Student: The target is D-glycero-beta-D-manno-heptose 1-phosphate adenylyltransferase from Eubacteriales: MKKKIITLDELKKEVQKAKRQGQRVVSTSGCFDILHAGHVMYLAEAKARGDILVVLLNSDSSVRALKGHLRPIVPEQERATVIAGLESVDYVCIFSDRTPCSIIEKIQPDIVVKGGDYAGVHIPEMDSTAIYGGRVIYVSMIDGCSTTNIVEKIKKTMEESS

The starting minibinder is: QEVLKIEQNGDKVTLSIKSKDSEALTKLFRKLVKKSKEISKKSNYATFIAIVLDDDSLVVKGDKDSFNSFFKNLGLDDEEAKKFIAKLVKEKLQ

Predicted starting complex, target first:
């Protein structure tokens, strides 16, 4: 099995190699705490924008800084393992900053994919991609899946078991 | 120049809008995403439609069953759904 969970130094080398081979590199970032079908389809659509998909995964400390102390539910090593298991994902790199901008500037993906809620809003990734001429593309999945629905169903099930 | 295309390759349906007016595309994208979230809250079934916004294009894609399911929750058949999307595009690109 190919190693997909890699360090930033390893990632930079793999991205440079892919770009020299004429491959289009796509990155996207996120917490991906409790995986659901919507995440899988979103990542498949991100992969479809190029040849290599890199997922920049928020560390546990990064998630806590963004979402508070009750998140993440799933620790970063397990989240990385789950994401790396997806067919669409070529590499996973964990980062601790509030934004993935430092990594984006170092690996210079051809395309950065963001969720649709960011369209029309200035985001730091726009500035980072502008440095080297990369593009931001927005993807929204209409899927009816949500972490909230999963959590609510678990909560209801536990209440019925008491 | 604005271009609207609807293509079907097997089970895959793709609606493509190309325009130099990126602000209008962004507004349309946001409206489509908002509408889709309202419909998804009413449905127990997963509807897998991707809405993709690039600098000069907006693409809506999914398999035929996903499109049919999505637009039937609005009370539309296939041809009405295609006309609805085309109408939204016309209203936003004027």
């Amino acid at each position: 099995m190919k190693k997909k969970i890699i360090t930033l130094d390893e990632l930079k080398k793999e991205v440079q190699k892919a770009k020299r081979q004429g491959q289009r590199v796509v990155s996207t970032s996120g917490c991906f705490d409790i995986l659901h079908a919507g995440h899988v389809m979103y990542l498949a659509e991100a992969k479809a924008r190029g040849d290599i998909l890199v997922v920049l995964l928020n560390s546990d400390s990064s998630v806590r800084a963004l979402k508070g102390h009750l998140r993440p539910i799933v620790p970063e090593q397990e989240r990385a393992t789950v994401i790396a298991g997806l067919e669409s994902v070529d590499y996973v790199c964990i980062f601790s900053d509030r934004t993935p901008c430092s990594i984006i500037e170092k690996i210079q993906p051809d395309i950065v994919v963001k969720g649709g809620d960011y369209a029309g809003v200035h985001i730091p990734e726009m500035d980072s991609t502008a440095i080297y001429g990369g593009r931001v593309i927005y993807v929204s999945m209409i899927d009816g899946c949500s972490t909230t629905n999963i959590v609510e169903k678990i909560k209801k099930t536990m209440e019925e078991s008491s | 120049q604005e271009v609207l295309k609807i293509e079907q390759n097997g089970d895959k349906v793709t609606l493509s809008i190309k325009s130099k007016d990126s602000e209008a595309l962004t507004k349309l994208f946001r409206k489509l995403v908002k509408k889709s979230k309202e419909i998804s809250k009413k449905s127990n079934y997963a509807t897998f439609i991707a809405i993709v916004l690039d600098d000069d294009s907006l693409v809506v894609k999914g398999d035929k069953d996903s499109f049919n399911s999505f637009f039937k929750n609005l009370g539309l058949d296939d041809e009405e759904a295609k006309k609805f999307i085309a109408k939204l595009v016309k209203e936003k690109l004027q």

How does it sit?

Tutor: Its third strand runs alongside a target strand, with binder I49, I51 and L53 making backbone hydrogen bonds to target I142, S140 and Y138. Its first helix covers target A119 and I142, while binder K37, D54 and K61 form salt bridges with target D117, R135 and E45. Every structure and outcome here comes from computation, not from an assay.

Student: So if I introduce R30E and F48L, does binding go down?

Tutor: Yes, predicted binding drops. Binder position 30 loses its hydrogen bond to the target's A119 backbone, and the leucine keeps target D143 but no longer reaches A37 or M41. Either edit could be responsible.

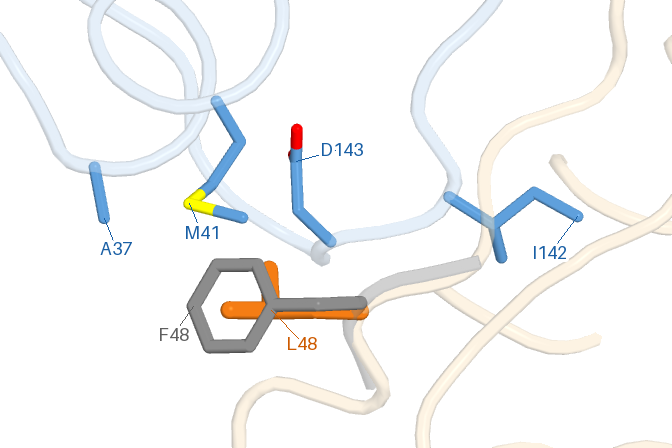
F48L beside target A37, M41 and D143, with the old side chain gray, the new one orange and target residues blue. Each close-up shows one of several predicted models, with close polar atoms joined by dashes; some don't hold up in repeat predictions, and the text doesn't count them.

Student: Would D54S with F70K make the binder better?

Tutor: Probably not; it looks unchanged. Serine gives up the salt bridge to target R135, while lysine rests against target I142 as phenylalanine does. That bridge may be dispensable. Ties are not carried forward, so the start remains the running best.

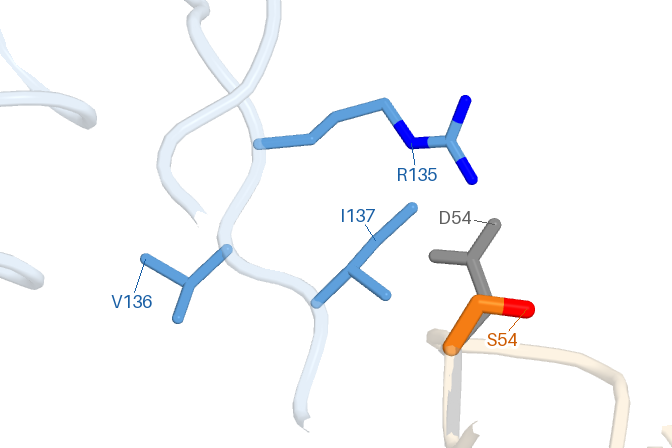
D54S near target R135 and I137.

Student: Do I49F and L53N sacrifice binding strength?

Tutor: Yes, predicted strength falls. Both backbone hydrogen bonds survive, and phenylalanine still meets target I142, but asparagine loses leucine's packing against target Y138. That loss is a plausible cause, though the added bulk at binder position 49 could contribute.

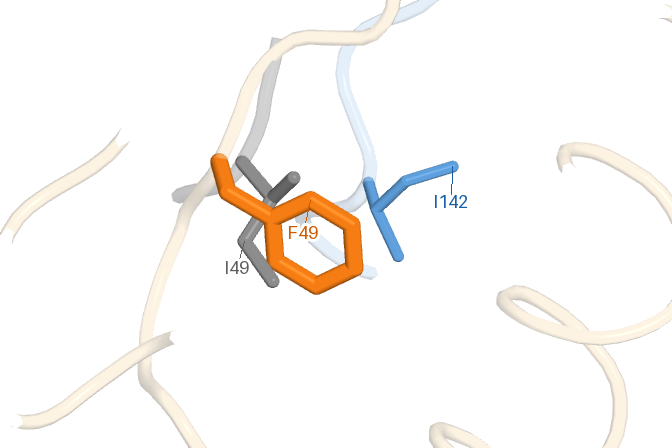
I49F beside target I142.

Student: Could you help me understand how K61M affects recognition of the target?

Tutor: Predicted recognition is essentially the same. Methionine still lies against target E45, losing both the salt bridge and the like-charge approach to target R49. Those effects may cancel.

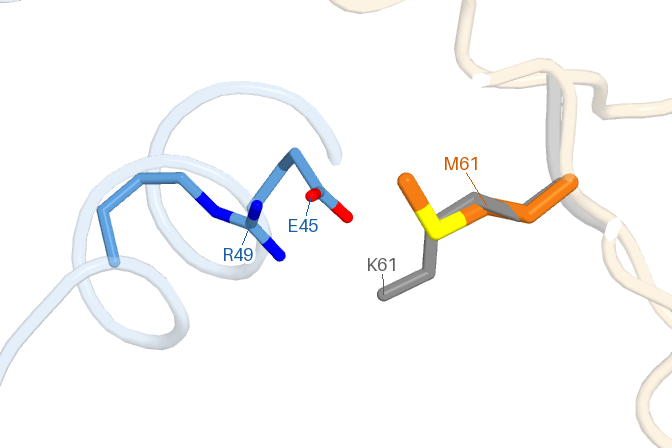
K61M near target E45 and R49.

Student: In which direction do A50D and V52R push binding?

Tutor: Sharply downward, in the prediction. The original alanine and valine sit against target E45, M141 and V139. Charges may be hard to accommodate there, but this design cannot be placed reliably, so no new contacts support that inference.

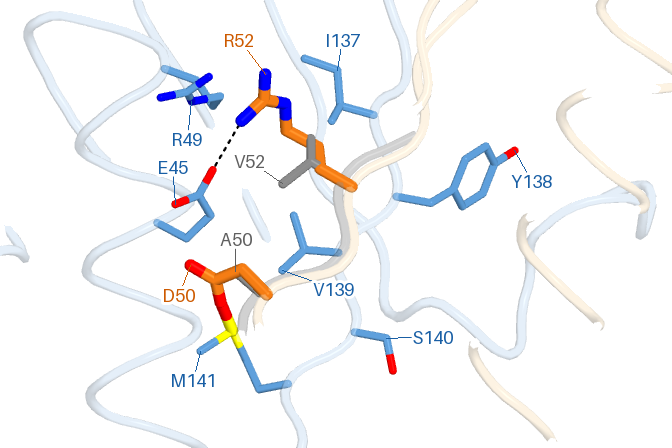
A50D and V52R with target E45, V139 and M141.

Student: So if I introduce T47G and D55E, does binding go down?

Tutor: No, predicted binding goes up, and this design becomes the running best. Glycine loses a backbone hydrogen bond to target D143, but the longer glutamate reaches target R135, and binder K37 and Y45 settle against target I142. A more flexible loop may help, though neither edit can be credited alone.

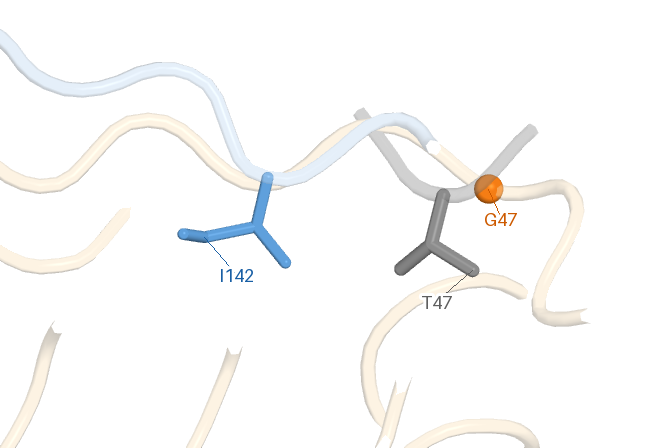
T47G near target I142.

Student: Would adding I49V make the binder better?

Tutor: Probably not; it looks unchanged. Valine keeps the backbone hydrogen bond to target I142 and adds packing there, as does binder F70, while binder K37 loses it. These contacts seem to trade off.

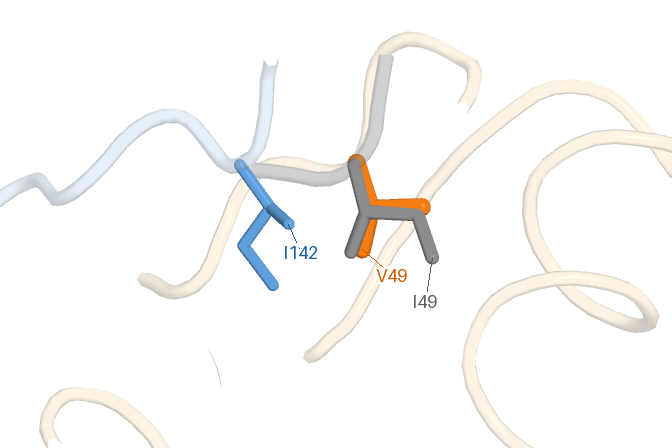
I49V beside target I142.

Student: Does E55L sacrifice binding strength?

Tutor: No, predicted strength is preserved. Leucine leans on target R135 as glutamate does, suggesting that this contact needs no negative charge.

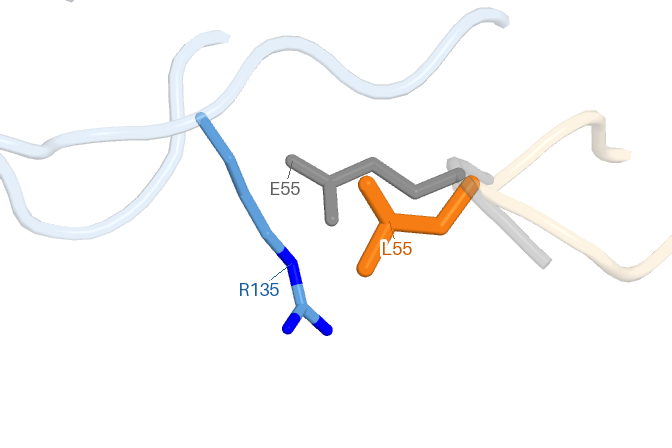
E55L beside target R135.

Student: I wonder how A50V and I51M affect recognition.

Tutor: It looks essentially the same in the model. Valine keeps alanine's contacts with target E45 and M141, and methionine keeps the backbone bond to target S140 and the packing against I142. Modest nonpolar replacements appear to fit.

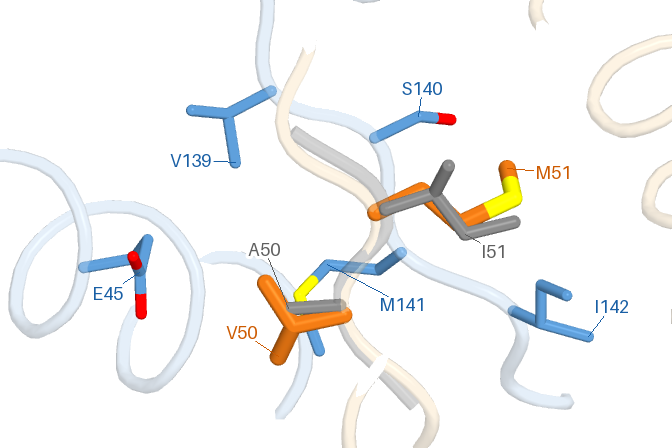
A50V and I51M with target E45, S140, M141 and I142.

Student: In which direction does R30Q push binding?

Tutor: Nowhere; predicted binding stays put. Like arginine, glutamine donates a hydrogen bond to the target's A119 backbone, which the earlier glutamate cannot. That ability may matter more than positive charge.

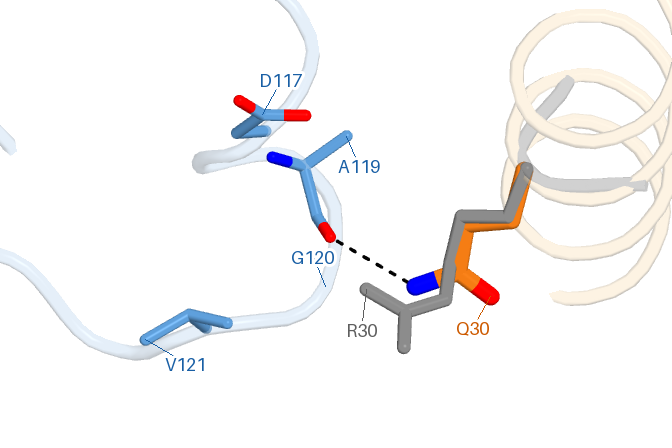
R30Q near target A119 and G120.

Student: So if I introduce A50Q and I51V, does binding go down?

Tutor: Yes, it is predicted to drop. Glutamine gains a hydrogen bond to the target's M41 backbone, but binder positions 50 and 61 stop packing against target E45. Valine retains target S140 and I142. A long polar side chain may fit poorly, or valine may cover I142 less fully.

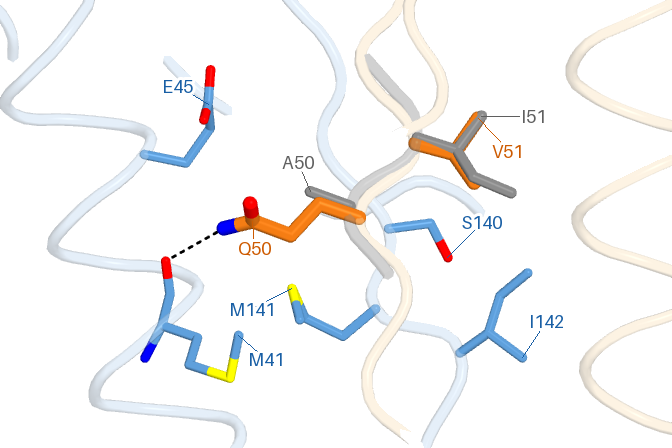
A50Q and I51V with target M41, E45, M141 and I142.

Student: Would I51N with L53V make the binder better?

Tutor: Probably not; it looks worse. The strands stay paired and valine still touches target Y138, but asparagine loses contact with target I142. Lost nonpolar packing is a likely cause, although the edits are not separated.

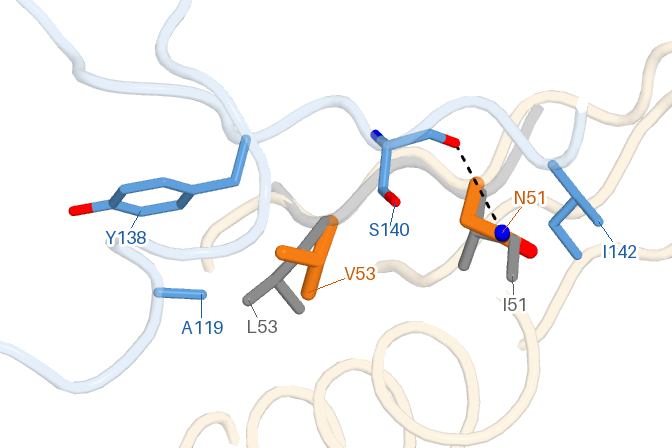
I51N and L53V with target Y138, S140 and I142.

Student: Do S36Y and I51W sacrifice binding strength?

Tutor: Yes, modelled strength is sacrificed. Both positions still touch target I142, and the backbone bond to target S140 remains, so the contacts don't explain it. Two large rings may crowd the same spot.

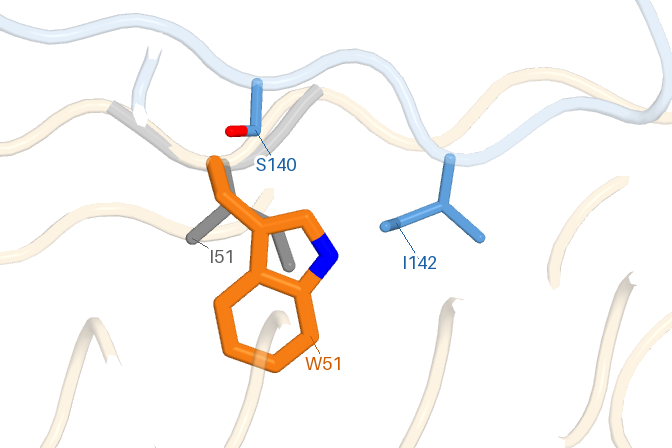
I51W beside target S140 and I142.

Student: Could you help me understand what I51R does to recognition?

Tutor: Predicted recognition suffers badly. Arginine keeps the backbone pairing and the contact with target I142, and even adds a hydrogen bond to target S140. Placing a charge against nonpolar I142 probably costs more than that bond repays.

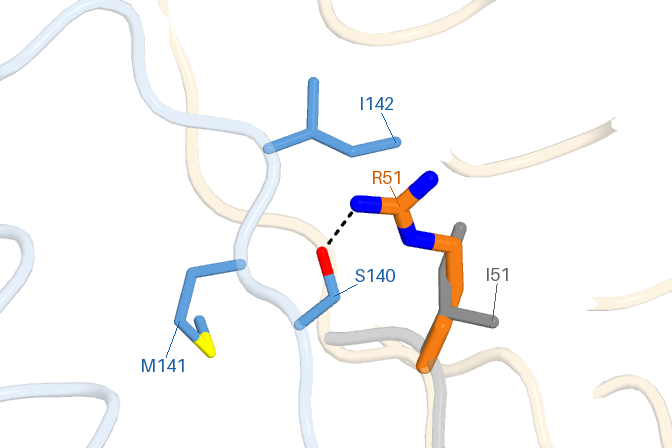
I51R with target S140, M141 and I142.

Student: In which direction do F48R and I51F push binding?

Tutor: Neither way, by the prediction. Arginine gives up the ring's packing against target A37, M41, M141, D143 and C145, while the new phenylalanine preserves isoleucine's contacts with target S140 and I142. Either binder F48 matters less than its contacts suggest, or I51F compensates.

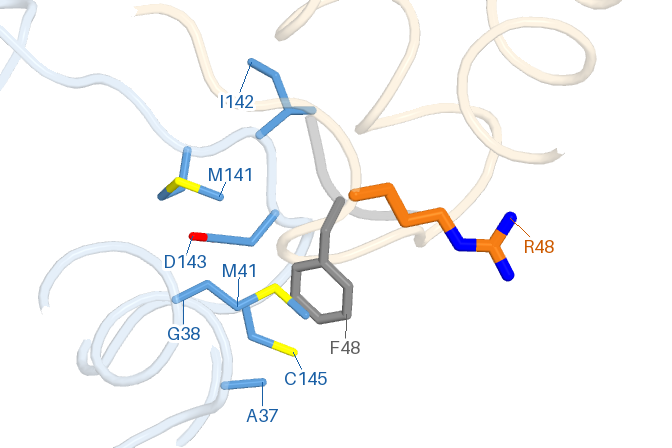
F48R with target A37, M41, M141, D143 and C145.

Student: So if I introduce S40V, does binding go down?

Tutor: No, predicted binding rises, and the edit is kept. Serine only grazes target I142 and G144, and valine merely brushes those and D143. However, binder Y45 gains a hydrogen bond to the target's I142 backbone, so the benefit may come indirectly, through positioning that loop.

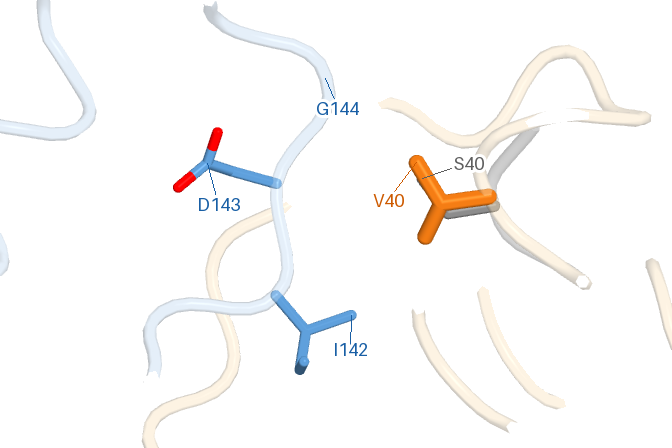
S40V near target I142, D143 and G144.

Student: Which design is best overall?

Tutor: The one carrying S40V, T47G and D55E, which ranks above the start and has a confidently predicted interface: QEVLKIEQNGDKVTLSIKSKDSEALTKLFRKLVKKSKEIVKKSNYAGFIAIVLDEDSLVVKGDKDSFNSFFKNLGLDDEEAKKFIAKLVKEKLQ

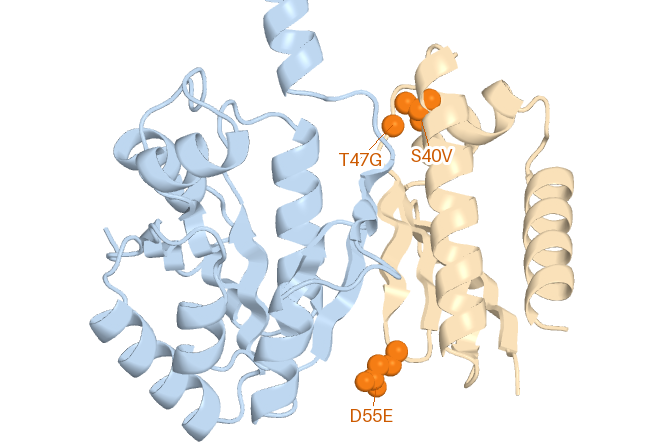
The final complex, with the target pale blue, the binder pale orange and side chains that differ from the start as orange spheres.

Student: What does this target want from a binder?

Tutor: The predictions favor a strand pairing through binder positions 49, 51 and 53, with nonpolar cover over target I142 and Y138. Position 51 gives the clearest lesson: isoleucine suits it, methionine and phenylalanine are tolerated in paired edits, and arginine is strongly disfavored. The best design also keeps small nonpolar side chains at binder positions 50 and 52, leucine at 53 and a hydrogen-bond donor at 30.

Around that core, the predictions favor valine at binder position 40, and glycine at 47 together with glutamate at 55. The salt bridges from 54 and 61 look optional. Although paired edits leave the blame uncertain, the predictions argue against putting charged or polar side chains at 50 through 53, or large rings at both 36 and 51.